A nanobody against a bacterial HTH OST-type domain

The target was a bacterial HTH OST-type domain-containing protein, possibly a single domain of a longer chain. Its binding site combined helical surface with neighbouring loops and held a number of aromatic and aliphatic side chains.

Target sequence: MRKESIPVDLDIVNDIIKELFNKKDVIRTSDIIRQYCGGFYSNKGISAFRSFNAQFGKLLKRNEEFLGIHEVRAGVSEKDDLDHPTTTSEWEGSVS

Starting nanobody (VHH) sequence: EVQLVESGGGLVQAGGSLRLSCVASGINLRDRFTAWYRQPPGNERDWVATIFKEFKEYADSVKGRFTVSRDNAKNTLYLQMNSLEPEDTATYYCWDYRSRIWGQGTLVTVSS

Structure prediction before any mutation:
Amino acid sequence: MRKESIPVDLDIVNDIIKELFNKKDVIRTSDIIRQYCGGFYSNKGISAFRSFNAQFGKLLKRNEEFLGIHEVRAGVSEKDDLDHPTTTSEWEGSVS
Amino acid sequence: EVQLVESGGGLVQAGGSLRLSCVASGINLRDRFTAWYRQPPGNERDWVATIFKEFKEYADSVKGRFTVSRDNAKNTLYLQMNSLEPEDTATYYCWDYRSRIWGQGTLVTVSS
């Protein structure tokens, strides 16, 4: 198990990514977080979610080769699970 | 059925300490985002601290004085409050982001 700055198991993340790609060609960081954590939150004025979400995104970028993904868009507008506006990144599978 | 029950509030002198508890039933606090919020008298509910596994974050106003923790065996969320100030007077709530359930709250009064 790799040691990360947030308590996230990359093997579980990898399984989630594979499951999401069974349904879609393009997946979002926010959807991975939803499945891993049970929800995606950006709450205005709450730095905890900015820090966690940013660190999760960096974890995906650092591990693109292991996870078999590459970022195709950043700053994509969406709403969190409490209907607050926010942004996320989108990823595609990498061809081996 | 999901319930969150806070306890441990009371009257305390400035500079004192209190430990709040939030016992959960109907959900398992393990591996989910949970938080403490507080509502000062006549004000809106303010975020205090959030925990997910070992990840912890705090509002700037409480950093270094408050510590959030969880006991998975007891399914209980804690807030250790040290160096209390009159501005910490509020009703304290625990919150589960996934179920969107609040507890009933526990009142903390800090006198000068």

Residues are numbered sequentially along each chain, without an antibody scheme. The target's helices supplied Tyr36, Cys37, Ala48, Phe49 and Phe52 to the site, and its loops added Ile6, Pro7, Gly38, Tyr41, Ile46, Asp81 and Leu82. The nanobody had a Phe52 of its own. Each mutant carried one swap and was compared with the template, meaning the best design up to that point. All structures and outcomes here were computed, and none was measured at the bench.

F55P, in CDR2, gave a poorer predicted binder than the starting design. The binder's Phe55 had rested against target Ile6, Pro7, Ala48 and Phe52, and with proline the complex could not be modelled reliably. Proline has far less reach and also restricts the backbone, so either could have been responsible.

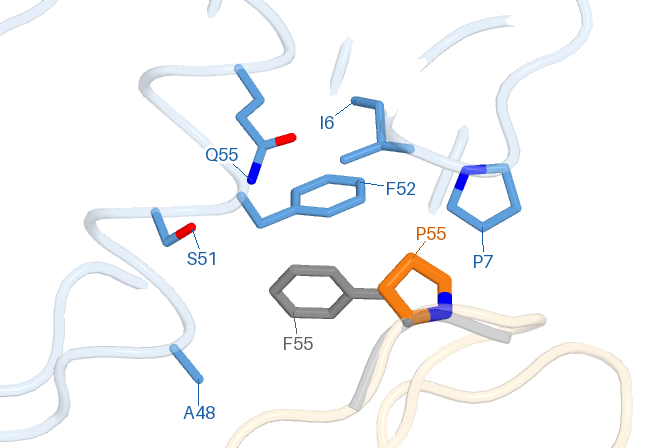
F55P overlaid on the template's pose, with the old side chain in gray, the new one in orange, and target residues including Ile6, Pro7, Ala48 and Phe52 in blue. Here and below, any dashes link polar atoms that lie close in one sampled model; the discussion ignores those that don't recur across predictions.

F52D, in the same loop, was predicted to destabilize the complex severely. The original ring had lain against target Pro7, Tyr36, Cys37 and Phe52, whereas the mutant found no convincing placement. Burying a carboxylate on such a nonpolar patch would probably strip its water and offer little in return.

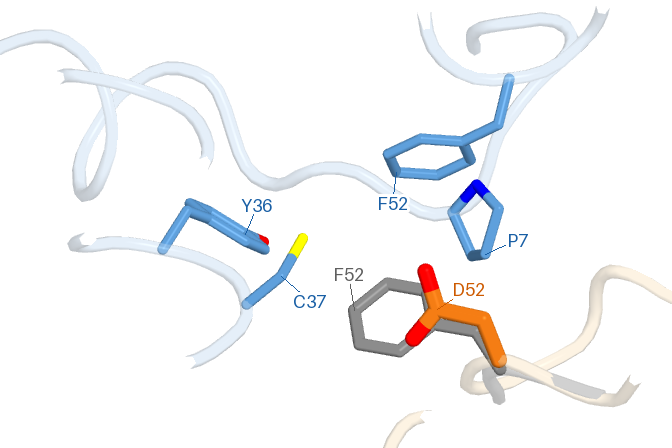
F52D overlaid on the template's pose, with target Pro7, Tyr36, Cys37 and Phe52.

In CDR1, F33M made the nanobody a poorer predicted binder. Its Phe33 had touched target Cys37, Phe49 and Phe52, and the methionine's contacts were too uncertain to describe. Methionine is hydrophobic too, but a flexible chain may be a weak substitute for a flat ring among aromatic neighbours.

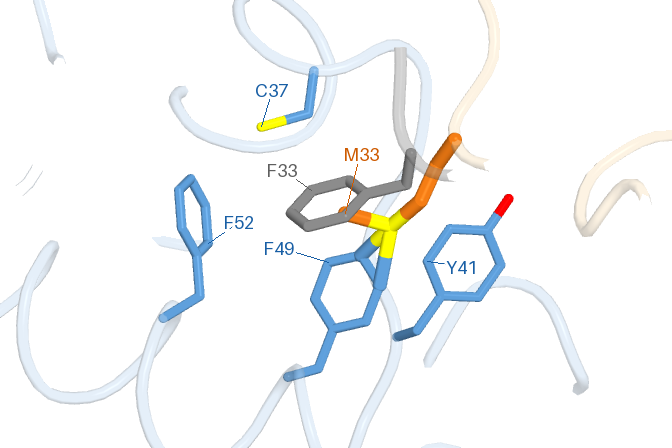
F33M beside target Cys37, Tyr41, Phe49 and Phe52.

F33L was likewise predicted to destabilize the complex. No dependable arrangement replaced the ring's packing against target Cys37, Phe49 and Phe52. With both a branched and an unbranched side chain falling short, hydrophobicity alone seemed insufficient here.

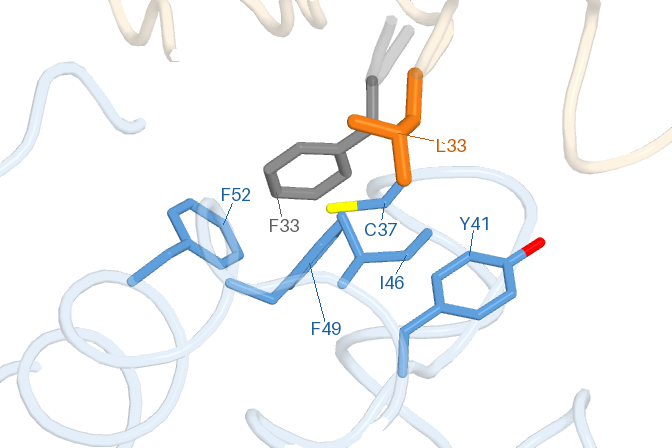
F33L among target Cys37, Tyr41, Ile46, Phe49 and Phe52.

The CDR3 swap R100V produced a poorer predicted binder. The binder's Arg100 had hydrogen-bonded to the backbone of target Asp81 while leaning on Leu82. The mutant's position was uncertain, but valine's short side chain cannot donate a hydrogen bond, which plausibly contributed.

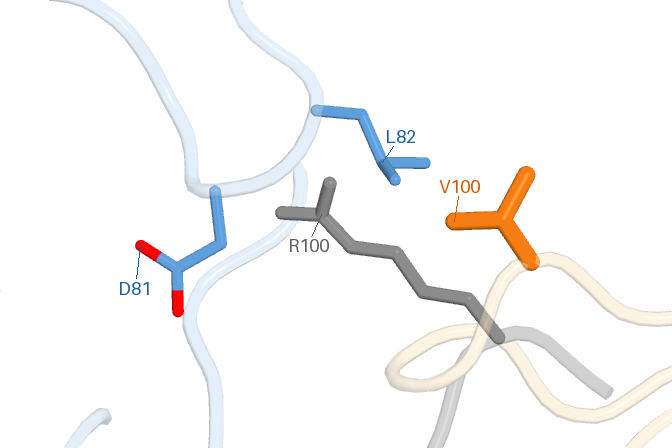
R100V with target Asp81 and Leu82.

With F52E in CDR2, the predicted destabilization was large. The ring that had met target Pro7, Tyr36, Cys37 and Phe52 was gone, and no trustworthy binding mode emerged. Glutamate reaches further than aspartate yet also fared badly, suggesting that the patch disfavoured an acid of either length.

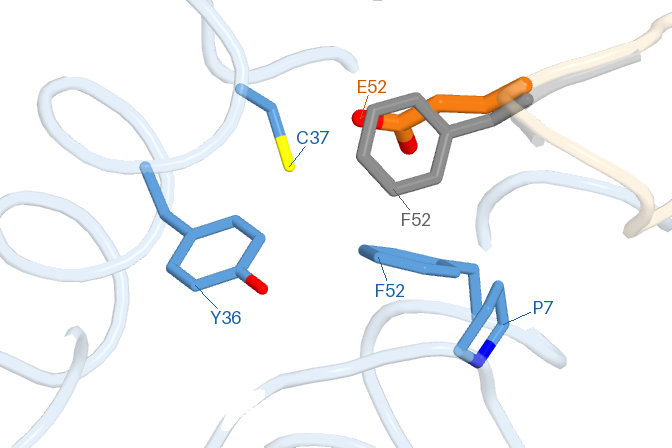
F52E superimposed on the template's pose, near target Pro7, Tyr36, Cys37 and Phe52.

One residue along, K53L was a poorer predicted binder. The binder's Lys53 had combined packing on target Pro7 with a hydrogen bond to Tyr36. Leucine could in principle supply the packing, but its side chain has no polar tip for the bond. That remained an inference, since the mutant could not be placed with confidence.

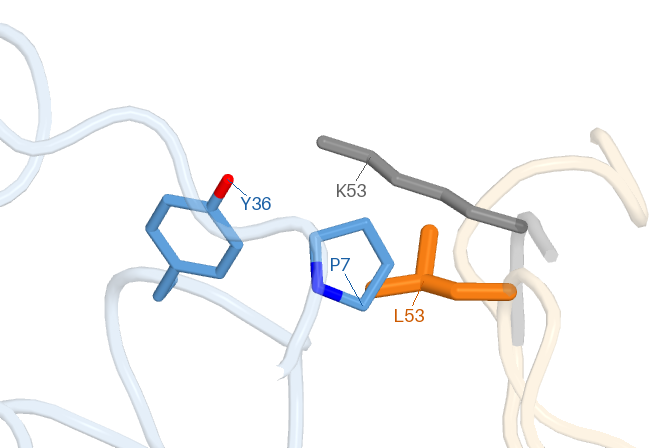
K53L next to target Pro7 and Tyr36.

R100Y, back in CDR3, was predicted to destabilize the complex. Arginine's contacts with target Asp81 and Leu82 gave way to an ill-defined interface. Tyrosine is large and can donate a hydrogen bond, so its sharing valine's fate hinted that arginine's flexible reach or charge mattered.

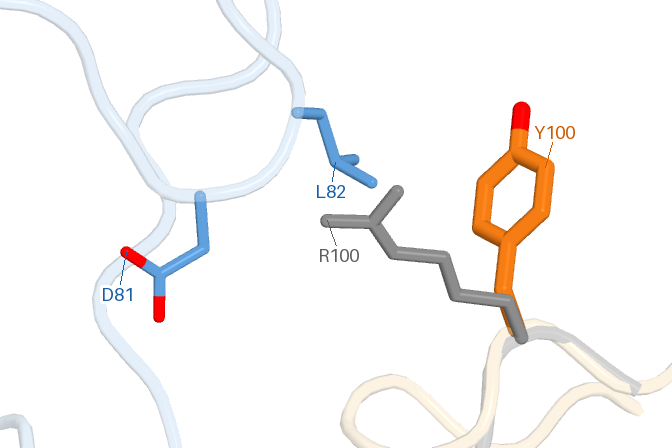
R100Y laid onto the template's pose, with target Asp81 and Leu82.

Y58H, in CDR2, left predicted binding essentially unchanged. Tyrosine and histidine each only grazed target Ser47, as befits a peripheral position. Elsewhere a backbone hydrogen bond between binder Tyr97 and target Tyr41 disappeared, at no evident net cost. The starting design remained the template.

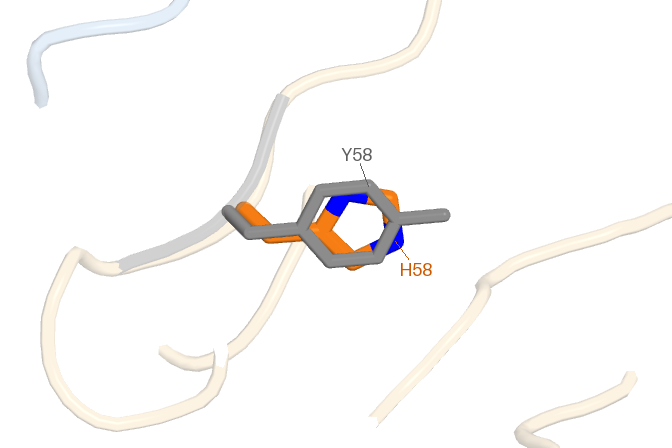
Y58H, with no target residue near enough to be drawn.

F55W, also in CDR2, was predicted to stabilize the complex, and this mutant became the template. Tryptophan kept the contacts with target Pro7, Ala48 and Phe52 but lost the one with Ile6, so new partners did not explain the gain. The broader indole may have covered the remaining nonpolar surface more fully, which would also fit proline's poor showing.

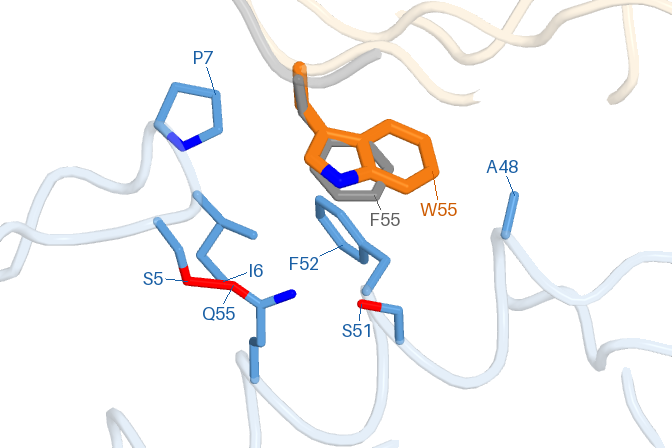
F55W amid target residues including Ile6, Pro7, Ala48 and Phe52.

On that background, Y97Q in CDR3 gave a much poorer predicted binder. The binder's Tyr97 had packed against target Tyr41 and Phe49, and with glutamine the docking became unreliable. An amide retains hydrogen-bonding capacity but lacks the broad ring, so the likely loss was aromatic packing.

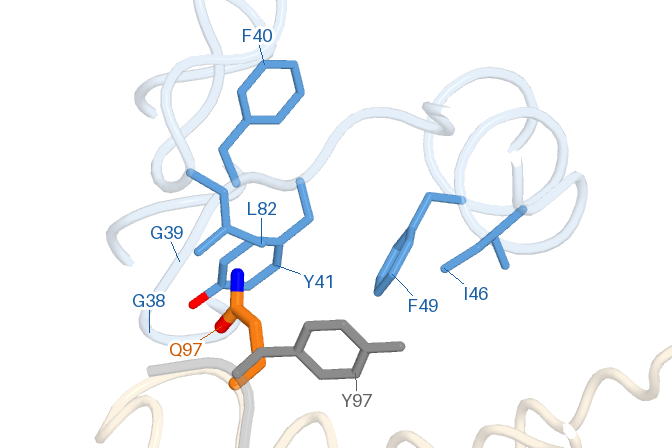
Y97Q overlaid on the template's pose, with target residues including Tyr41, Phe49 and Leu82.

The CDR2 swap F52M was predicted to destabilize the complex. In this template the ring touched target Tyr36, Cys37 and Phe52; methionine held on to Tyr36 and Cys37 but lost the target's Phe52. Nearby, binder Lys53 moved its packing from target Pro7 to Tyr36, and binder Glu54 picked up Pro7. A nonpolar chain apparently preserved more than the acids had, without replacing the contact between rings.

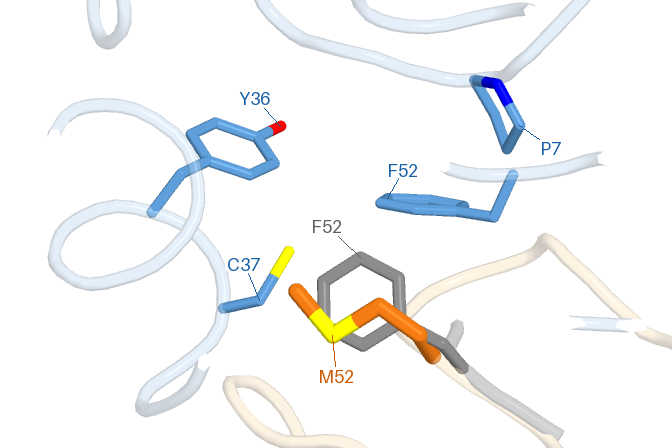
F52M facing target Pro7, Tyr36, Cys37 and Phe52.

F33H, in CDR1, yielded a far poorer predicted binder. By now the binder's Phe33 touched target Tyr41 as well as Cys37, Phe49 and Phe52, while the histidine mutant had no well-defined pose. Imidazole is flat and aromatic, but was probably too small and polar for these surroundings.

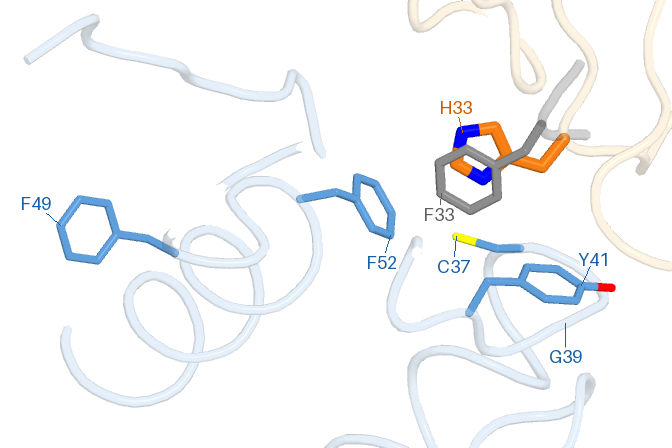
F33H with target Cys37, Gly39, Tyr41, Phe49 and Phe52.

T50L, at the start of CDR2, was predicted to stabilize the complex greatly. Threonine had scarcely reached target Phe49, whereas leucine packed against both Ile46 and Phe49. In addition, binder Trp55 gained target Ile6, and binder Tyr97 gained target Leu82. The larger, wholly nonpolar side chain probably filled an underpacked spot and helped the rest of the interface settle. Leu50 joined Trp55 in the template.

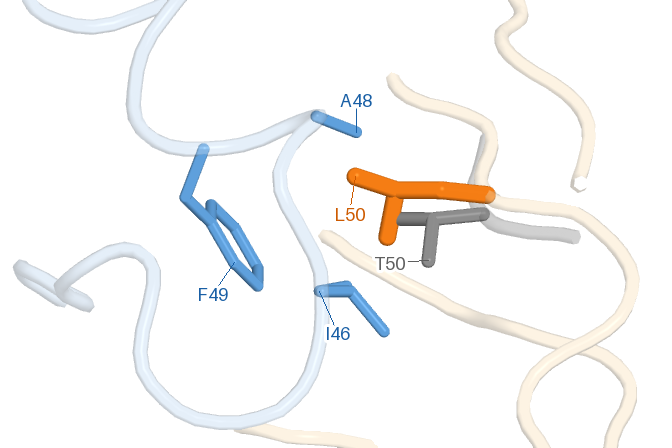
T50L beside target Ile46, Ala48 and Phe49.

W55L made this new template a much poorer predicted binder. The indole had spanned target Ile6, Pro7, Ala48 and Phe52, of which leucine retained only Pro7 and Phe52. Binder Phe52 also lost target Pro7, and binder Tyr97 lost target Leu82. New packing of binder Lys53 on target Tyr36 and a backbone hydrogen bond between binder Arg98 and target Tyr41 did not compensate. Together, the swaps at position 55 suggested a need for a wide aromatic surface.

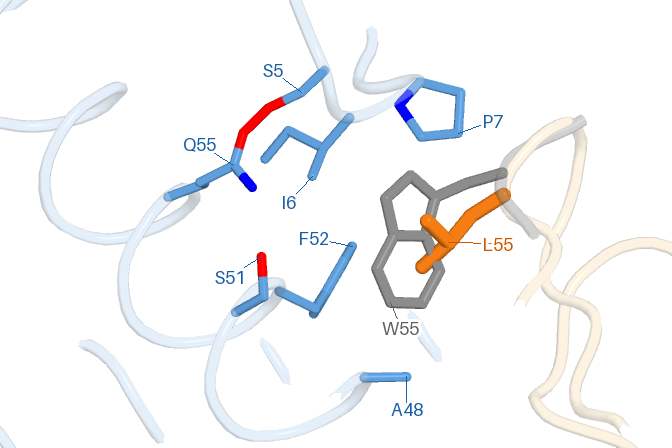
W55L with target residues including Ile6, Pro7, Ala48 and Phe52.

In CDR1, R32H was predicted to destabilize the complex. The binder's Arg32 had only brushed target Cys37, and histidine made no persistent contact with the target. So small a difference in contacts did not account for the outcome.

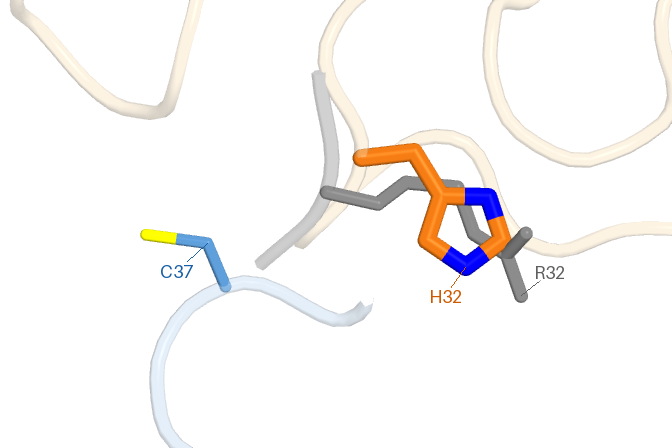
R32H near target Cys37.

F33L, now tried alongside Leu50 and Trp55, was a far poorer predicted binder than the template. Removing the ring from among target Cys37, Tyr41, Phe49 and Phe52 again left the binding mode unresolved. The gains in CDR2 had apparently not made this phenylalanine dispensable.

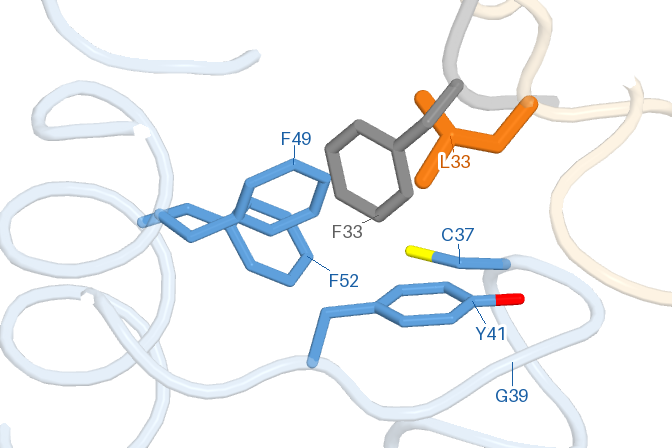
F33L with target Cys37, Gly39, Tyr41, Phe49 and Phe52.

R98Q, in CDR3, gave a better predicted binder and was kept. Arginine and glutamine both lay against target Gly38, so the contacts offered no clear reason. A shorter, neutral side chain may have made the same contact without the cost of partly burying a charge.

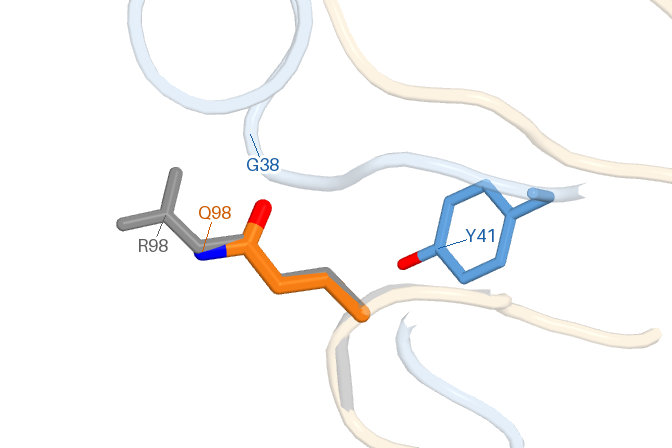
R98Q beside target Gly38 and Tyr41.

The best design overall carried T50L, F55W and R98Q. It was a far better predicted binder than the starting nanobody, and its interface was modelled with confidence.

Final nanobody sequence: EVQLVESGGGLVQAGGSLRLSCVASGINLRDRFTAWYRQPPGNERDWVALIFKEWKEYADSVKGRFTVSRDNAKNTLYLQMNSLEPEDTATYYCWDYQSRIWGQGTLVTVSS

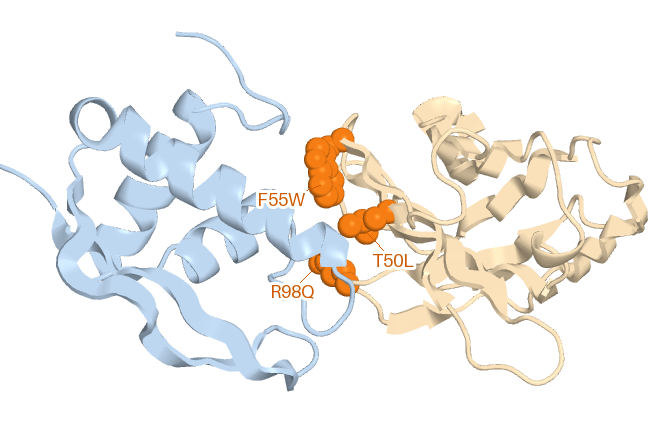
The whole final complex, with the target in pale blue, the binder in pale orange, and the side chains from T50L, F55W and R98Q as orange spheres.

For this target, the predictions favoured a closely fitted, largely aromatic centre. That meant phenylalanine at binder position 33 against target Cys37, Tyr41, Phe49 and Phe52, another at 52 against target Pro7, Tyr36, Cys37 and Phe52, and tyrosine at 97 against target Tyr41, Phe49 and Leu82. Extra nonpolar bulk was rewarded at binder position 55, where tryptophan covered target Ile6, Pro7, Ala48 and Phe52, and most of all at 50, where leucine reached target Ile46 and Phe49. The binder's framework Trp47 also lay on target Ile46 and Ala48, though it was never varied.

Around that centre, the predictions preferred long hydrogen-bond donors where they had partners: binder Lys53 for target Tyr36, and binder Arg100 for the backbone of target Asp81. Glutamine was preferred to arginine at binder position 98, and arginine to histidine at 32, both for unclear reasons, while 58 tolerated histidine. The changes to avoid, on these predictions, were acids at binder position 52, smaller or nonaromatic replacements for the rings at 33, 52, 55 and 97, and hydrophobic substitutes for the basic side chains at 53 and 100.